Design review of a nanobody against a DUF5659 domain-containing protein

A proline in an exposed loop, just after a glycine and a cysteine, marked the site where this nanobody was modelled on its target, a DUF5659 domain-containing protein. Around it lay helices carrying a mix of nonpolar and charged side chains. All structures and outcomes here came from prediction, and none was confirmed by experiment.

Target sequence: MSRDRLHGDLICTEDGYKTCDLYLAAFFATAGCPIKSTTRDAKKVFFLFENNELIEKLKSDYFLRQAKVDALSYADNIKSLKSLCASIIGSRDSHR

Starting nanobody: EVQLVESGGGLVQAGGSLRLSCVASGITISRHASAWYRQPPGNERDWVATITIDGTYYADSVKGRFTVSRDNAKNTLYLQMNSLEPEDTATYYCWDSPPMIWGQGTLVTVSS

The two are predicted to dock like this:
Amino acid sequence: MSRDRLHGDLICTEDGYKTCDLYLAAFFATAGCPIKSTTRDAKKVFFLFENNELIEKLKSDYFLRQAKVDALSYADNIKSLKSLCASIIGSRDSHR
Amino acid sequence: EVQLVESGGGLVQAGGSLRLSCVASGITISRHASAWYRQPPGNERDWVATITIDGTYYADSVKGRFTVSRDNAKNTLYLQMNSLEPEDTATYYCWDSPPMIWGQGTLVTVSS
């Protein structure tokens, strides 16, 4: 647990798993974990995921390099999350 | 227009069965993972079941009673719910990714 909590910017919180690692977030989403919420700290966007039995399995798969994912589905979700991050960051910057 | 539409919810007595459907339009239902979630009255949304290219996964509370499946020809995700209990009362939502979208939900009420 402790080593996993610090790996790849994944942080276990009271509300679930939080990460600013876009590729980890895209993997979770592709594998069936919806994004619960997003938060912004400066120019970083954090994705919050619900803590459940599925994400515990997926976390282990990912960090043990045993994760499997449909390549085009993953690529599409990476693109979607990049767009979401740009929208969140760009919205604030456009007001300046 | 991309959307997921759940149907099949309703009122059922404890011990009964229901089959929920989630029809996707504007996209082909995911080839990697599709999921069911539920939100009991006054509570947060809970994970129920996920079907992936690697298999099916279930929350402990529904194992052996619920079965998730997909019919790609009909672009539809299913949840077969058997041996229903009052604790299964919730609004059931489907989730598909990509794109990352929710359905609007269908209410299941299980009376004792």
């Amino acid at each position: 647990m402790s080593r996993d909590r610090l790996h790849g910017d994944l942080i276990c919180t009271e509300d679930g798993y939080k990460t600013c690692d876009l590729y980890l977030a895209a993997f979770f989403a592709t594998a069936g974990c919806p994004i619960k919420s997003t938060t912004r700290d400066a120019k970083k966007v954090f994705f919050l995921f619900e803590n459940n039995e599925l994400i515990e399995k997926l976390k282990s798969d990912y960090f043990l390099r045993q994760a499997k994912v449909d390549a085009l589905s993953y690529a599409d979700n990476i693109k979607s999350l990049k767009s979401l991050c740009a929208s969140i960051i760009g919205s604030r910057d456009s007001h300046r | 227009e991309v959307q997921l539409v759940e149907s099949g919810g309703g009122l059922v007595q404890a011990g009964g069965s229901l089959r929920l459907s989630c029809v996707a339009s504007g996209i082909t239902i995911s080839r990697h993972a599709s999921a069911w979630y539920r939100q009991p009255p006054g509570n947060e949304r809970d994970w129920v079941a996920t079907i992936t290219i690697d298999g099916t996964y279930y929350a402990d509370s529904v194992k052996g009673r619920f079965t998730v499946s997909r019919d790609n020809a009909k672009n539809t995700l299913y949840l077969q719910m058997n041996s229903l209990e009052p604790e299964d009362t919730a609004t059931y939502y489907c989730w598909d990714s990509p794109p990352m979208i929710w359905g609007q939900g269908t209410l299941v009420t299980v009376s004792s």

Residues are numbered sequentially along each chain, with no antibody numbering scheme. In the starting model, binder Y37, W95 and W102 gathered around target P34, while CDR3 reached toward target S73, D76, N77 and L81. On another side, binder W47 lay against target N52, E53 and L54. Each trial was made on the best design so far, called the parent, and compared with it.

With D54F in place in the first trial, predicted binding rose. The aspartate in CDR2 had only grazed target K68, whereas the phenylalanine packed against K68 and V69. An aromatic ring can cover both a valine and the hydrocarbon stem of a lysine, which probably offered more than the loosely placed negative charge had. The mutation was carried forward.

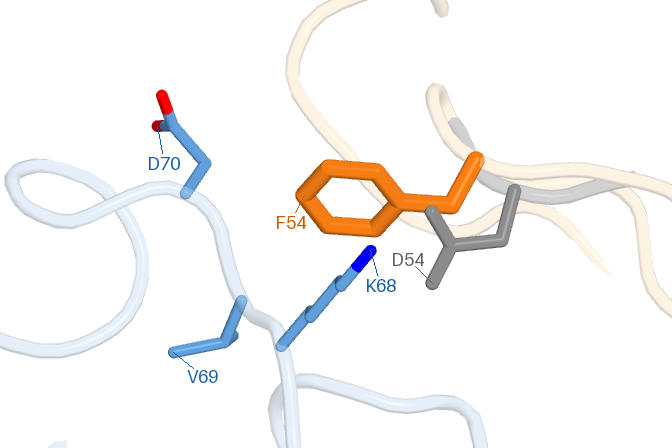
D54F beside target K68, V69 and D70, with the old side chain gray, the new one orange and target residues blue. Here and below, any dashes link polar atoms that lie close in one sampled model; the text follows the consensus of the predictions, so the two can differ.

The second trial evaluated P98R, and this binder was predicted to bind more weakly than the parent. The CDR3 proline had rested on target S73 and D76. Arginine kept the S73 contact and formed a salt bridge with D76, but neighboring binder S97 traded its hydrogen bonds to the target A29 backbone and N77 for a different arrangement with T30 and N77. Proline restricts a loop's backbone, and losing that restraint may have cost more than the salt bridge returned. The parent was kept.

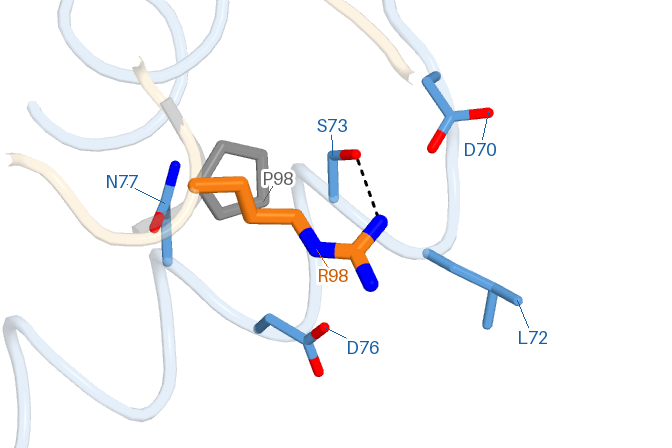
P98R with target D70, L72, S73, D76 and N77.

For predicted binding, A33G in the third trial was harmful. The CDR1 alanine had packed against target A31, and glycine replaced this with a backbone hydrogen bond to target T30. Binder H32 also lost its packing on target T30 and V69, and binder Y37 its hydrogen bond to the target G32 backbone. The methyl group probably both filled a small space and steadied the loop. Alanine stayed.

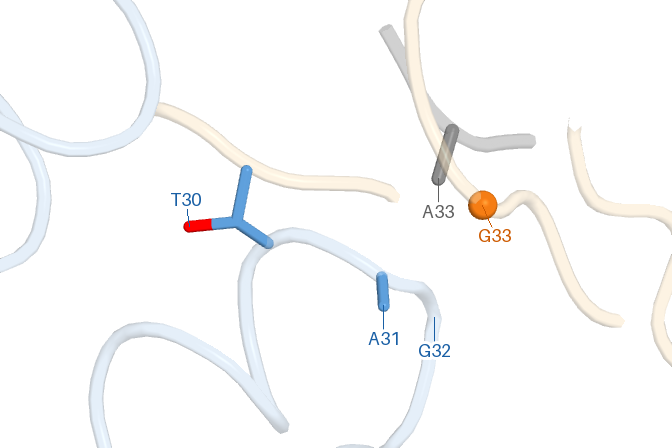
A33G with target T30, A31 and G32.

With S97L in the fourth trial, predicted binding fell steeply. The serine in CDR3 had hydrogen-bonded to the target A29 backbone and to N77. The mutant could not be placed reliably on the target, so it had no contacts to interpret. Leucine is bulkier and has no hydroxyl, and either difference could have spoiled a snug polar site. The mutation was dropped.

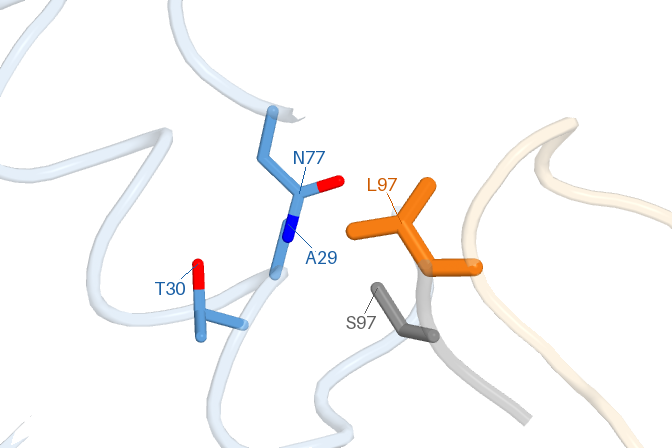
The S97L position with target A29, T30 and N77.

The fifth trial evaluated W95Y, which was predicted to bind about as strongly as the parent. Tryptophan at this CDR3 position had packed on target G32 and P34. Tyrosine did likewise and also touched C33, while binder P98 lost its contact with target D76. Either aromatic face seemed able to cover this loop. With no clear gain, tryptophan was retained.

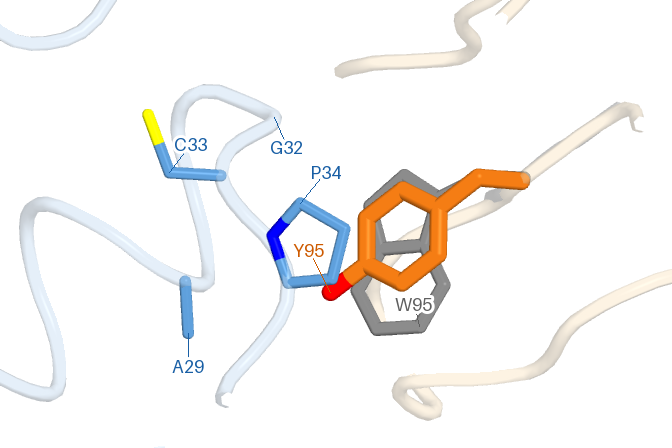
W95Y with target A29, G32, C33 and P34.

In the sixth trial, R31A was harmful to predicted binding. Both arginine and alanine at this CDR1 position had only marginal contact with target D70 and S73, so the contacts did not explain the loss. A longer-range attraction between the arginine and D70 was one possibility. The parent was unchanged.

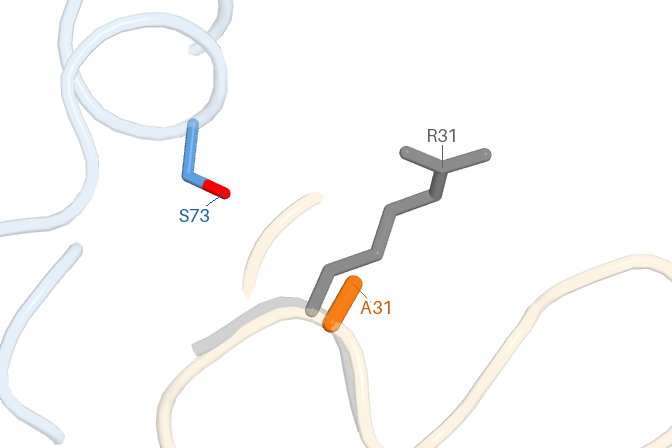
R31A near target S73.

With H32D in the seventh trial, modelled binding fell. The CDR1 histidine had packed on target T30, V69 and D70 and hydrogen-bonded to the D70 backbone. Aspartate preserved all of this except the V69 contact. It also put a negative charge beside an acidic target residue, so reduced packing and repulsion may both have contributed. Histidine was kept.

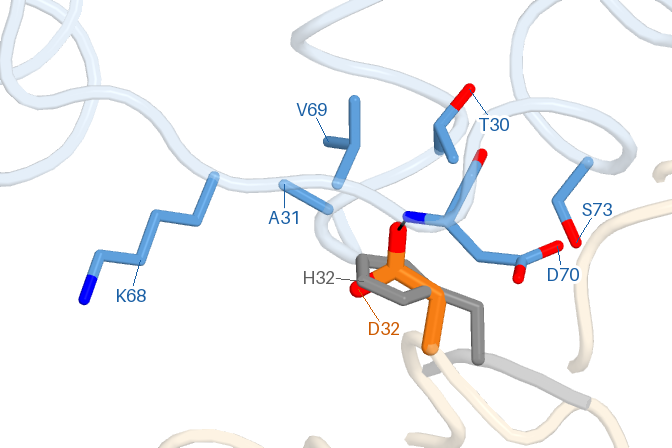
H32D with target T30, A31, K68, V69, D70 and S73.

The eighth trial evaluated A33G/P98R, and this binder was predicted to bind far more weakly than the parent. The parent's alanine had lain against target A31 and its proline against target S73 and D76, but the double mutant yielded no dependable model of the complex. Each mutation had been unfavorable alone, and loosening CDR1 and CDR3 together plausibly compounded the damage. Neither was adopted.

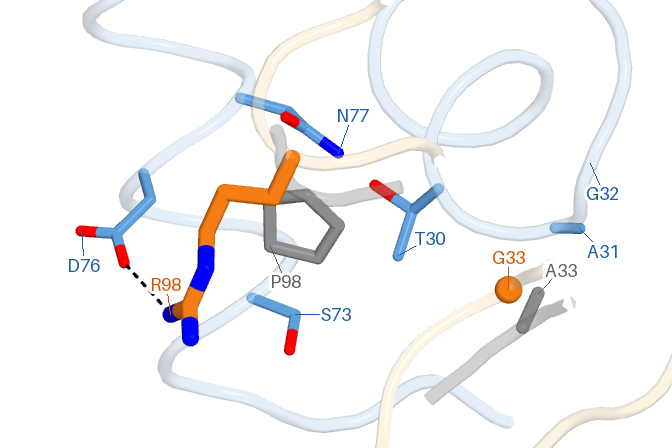
The A33G/P98R positions with target T30, A31, G32, S73, D76 and N77.

For predicted binding, A59R in the ninth trial was beneficial. This CDR2 position only brushed target E53 before and after, so no new contact accounted for the gain. The setting was acidic, however, with binder D60 pressed close to target E53, and a nearby positive charge may have eased that repulsion. The new parent carried D54F/A59R.

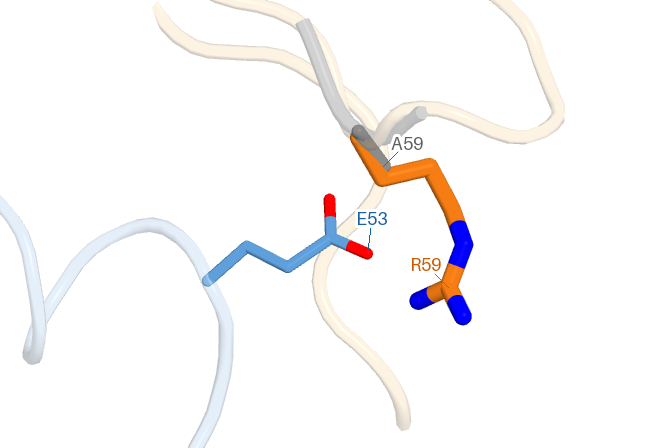
A59R near target E53.

With R59Q/P98G in the tenth trial, predicted binding fell sharply. Glutamine remained at the fringe of target E53, as arginine had been. Glycine gave up the proline's packing on target S73 and D76 and scarcely reached N77. Binder S97 again lost its original hydrogen bonds and turned to target T30, and binder M100 came away from target L81. These shifts suggested a disturbed CDR3, but the loss could not be divided between the mutations. Both were discarded.

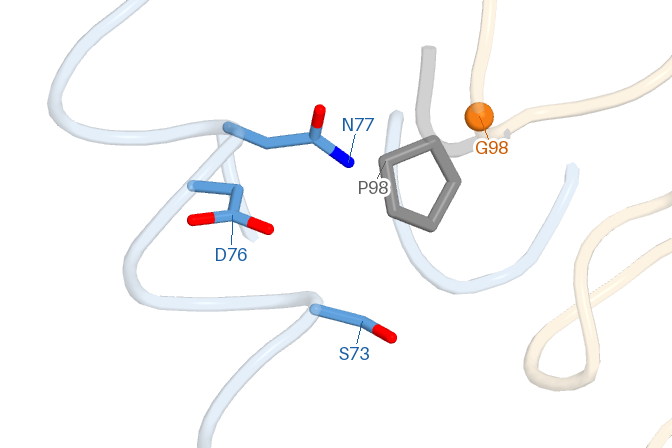
P98G, from R59Q/P98G, with target S73, D76 and N77.

The eleventh trial evaluated F54L/R59W, which was expected to bind far more weakly than the parent. It removed the ring that had covered target K68 and V69 along with the positive charge near target E53, and no trustworthy binding arrangement emerged. Both positions had supplied earlier gains, but neither substitution was tested alone, so the cause remained open. The parent stood.

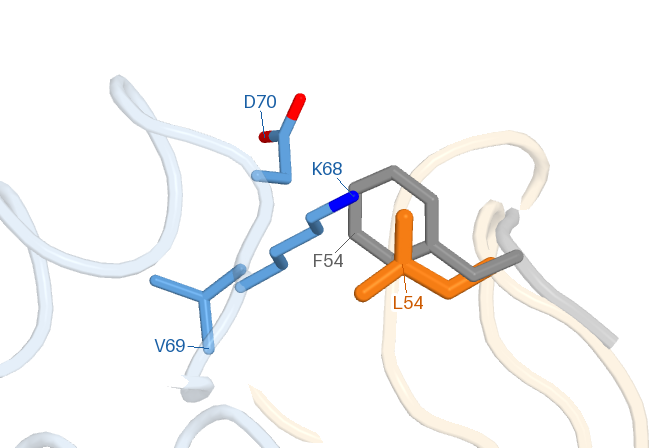
The F54L position, from F54L/R59W, with target K68, V69 and D70.

In the twelfth trial, A33G was applied to the parent that now included R59, and it was very harmful to predicted binding. The packing on target A31 disappeared again, and this time glycine made only glancing contact with target T30, without the backbone hydrogen bond. Binder P98 picked up a contact with target N77, which evidently did not compensate. A loss in both backgrounds strengthened the case for the methyl group, and alanine remained.

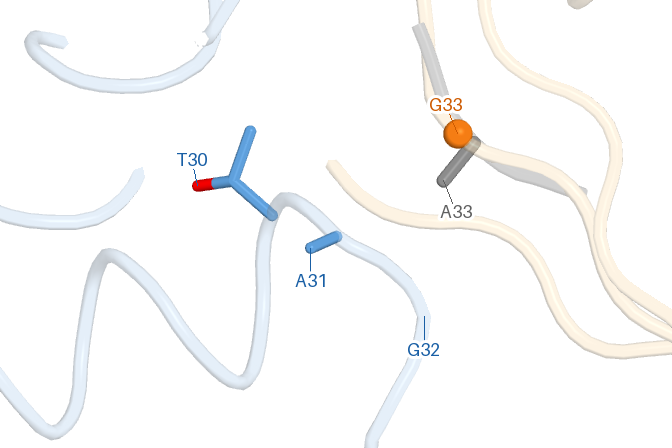
A33G in the R59 background, with target T30, A31 and G32.

With T52N/I53P in the thirteenth trial, predicted binding rose. In CDR2, threonine had been at the edge of target A31, and asparagine formed a hydrogen bond to that residue's backbone. Isoleucine had skimmed target D70, while proline made no consistent contact. Binder W47 gained a backbone hydrogen bond with target E50, and binder Y37 lost its bond to the target G32 backbone. The amide may have supplied a useful anchor and the proline a firmer loop, though their effects were not separated. Both joined the parent.

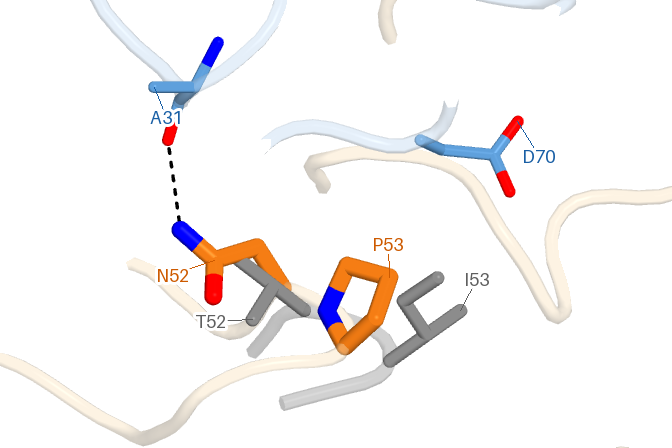
T52N/I53P with target A31 and D70.

The fourteenth trial evaluated P98S, and this binder was predicted to bind more weakly than the parent. Serine made only faint contact with target S73, D76 and N77, where proline had packed on S73 and D76. Binder S97 once more lost its original hydrogen bonds, instead packing on target T30 and making a backbone hydrogen bond with N77. Similar shifts had accompanied arginine and glycine at position 98, suggesting that proline held its neighbor in place. It was retained.

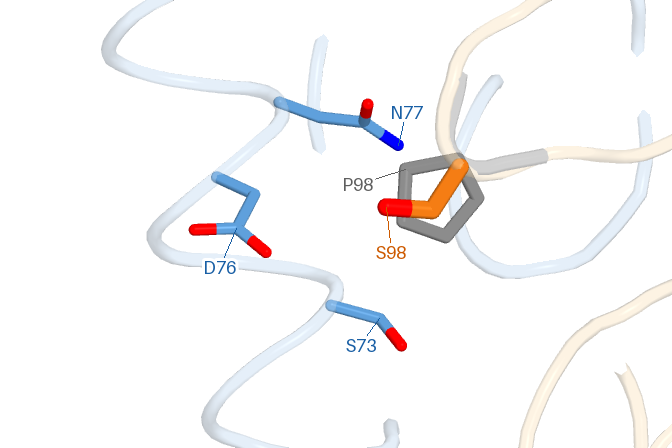
P98S with target S73, D76 and N77.

For predicted binding, R31L/A35L in the fifteenth trial was harmful. In this parent, binder R31 formed a salt bridge with target D70, which leucine reduced to simple packing. Also in CDR1, leucine at position 35 packed on target G32 and P34, where alanine had hardly reached G32. The hydrogen bond between binder W47 and target E50 was lost. Removing the charge fitted the earlier R31A result, but crowding at position 35 could also have mattered. Neither mutation was kept.

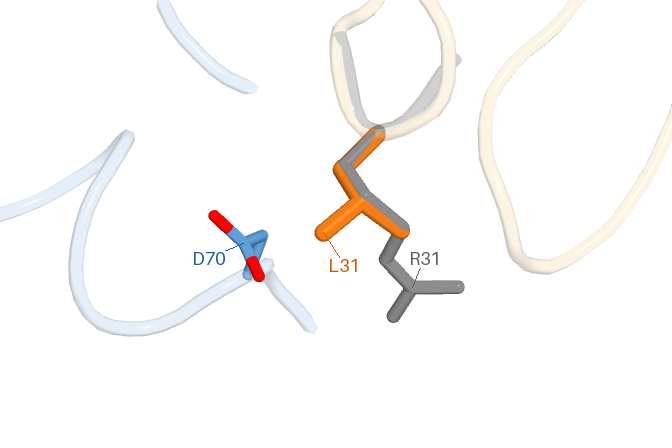
R31L, from R31L/A35L, with target D70.

With R59N in the sixteenth trial, predicted binding fell steeply. Asparagine, like arginine, made little contact with target E53, and the backbone hydrogen bond between binder W47 and target E50 disappeared. The direction agreed with a role for positive charge near these glutamates, although the contacts did little to explain the size of the drop. Arginine stayed.

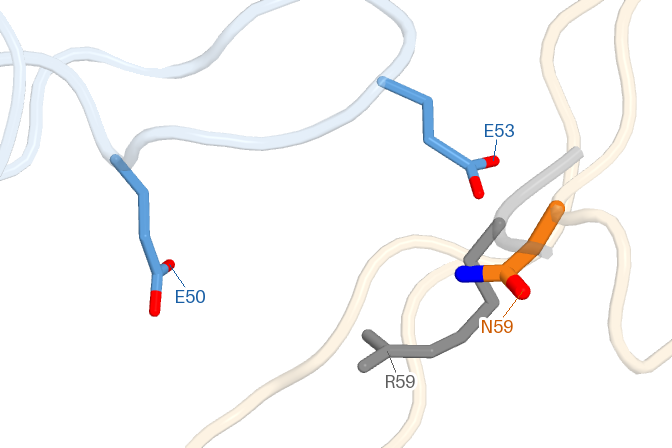
R59N near target E50 and E53.

The best design overall was the parent from the thirteenth trial, carrying T52N/I53P/D54F/A59R, all in CDR2. It was predicted to bind far more strongly than the starting nanobody, and its interface was modelled with confidence.

Final sequence: EVQLVESGGGLVQAGGSLRLSCVASGITISRHASAWYRQPPGNERDWVATINPFGTYYRDSVKGRFTVSRDNAKNTLYLQMNSLEPEDTATYYCWDSPPMIWGQGTLVTVSS

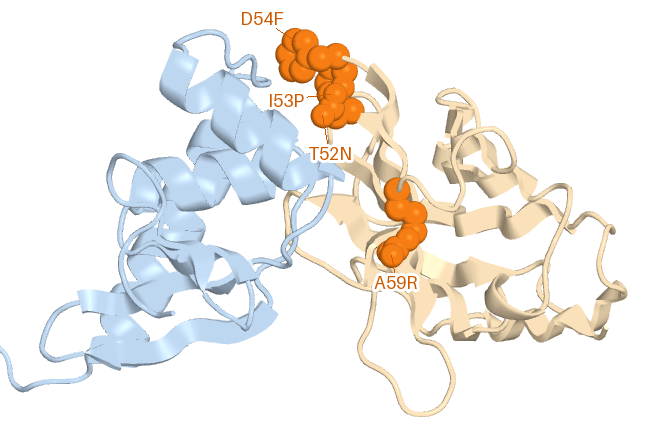
The whole final complex, with the target pale blue, the binder pale orange and side chains that differ from the start shown as orange spheres.

The predictions favored aromatic cover over the target loop from G32 to P34, where binder position 95 accepted tryptophan or tyrosine alongside Y37 and W102. They favored small, closely fitted residues nearby: binder A33 against target A31, and binder S97 bonded to target A29 and N77, with binder P98 apparently holding it there. Binder W47, T50 and Y57 covered target L54, binder M100 met target L81, and binder E44 paired with target K36, though none of these was varied.

Around that center, the predictions favored phenylalanine at binder position 54 over target K68 and V69, arginine at binder positions 31 and 59 near target D70 and E53, and binder N52 and P53 as a pair. Histidine was preferred to aspartate at binder position 32, although it was no longer a steady contact in the final model. The changes to avoid were glycine at binder position 33, leucine at 97, and giving up either the arginines or the proline at 98, even for a new salt bridge.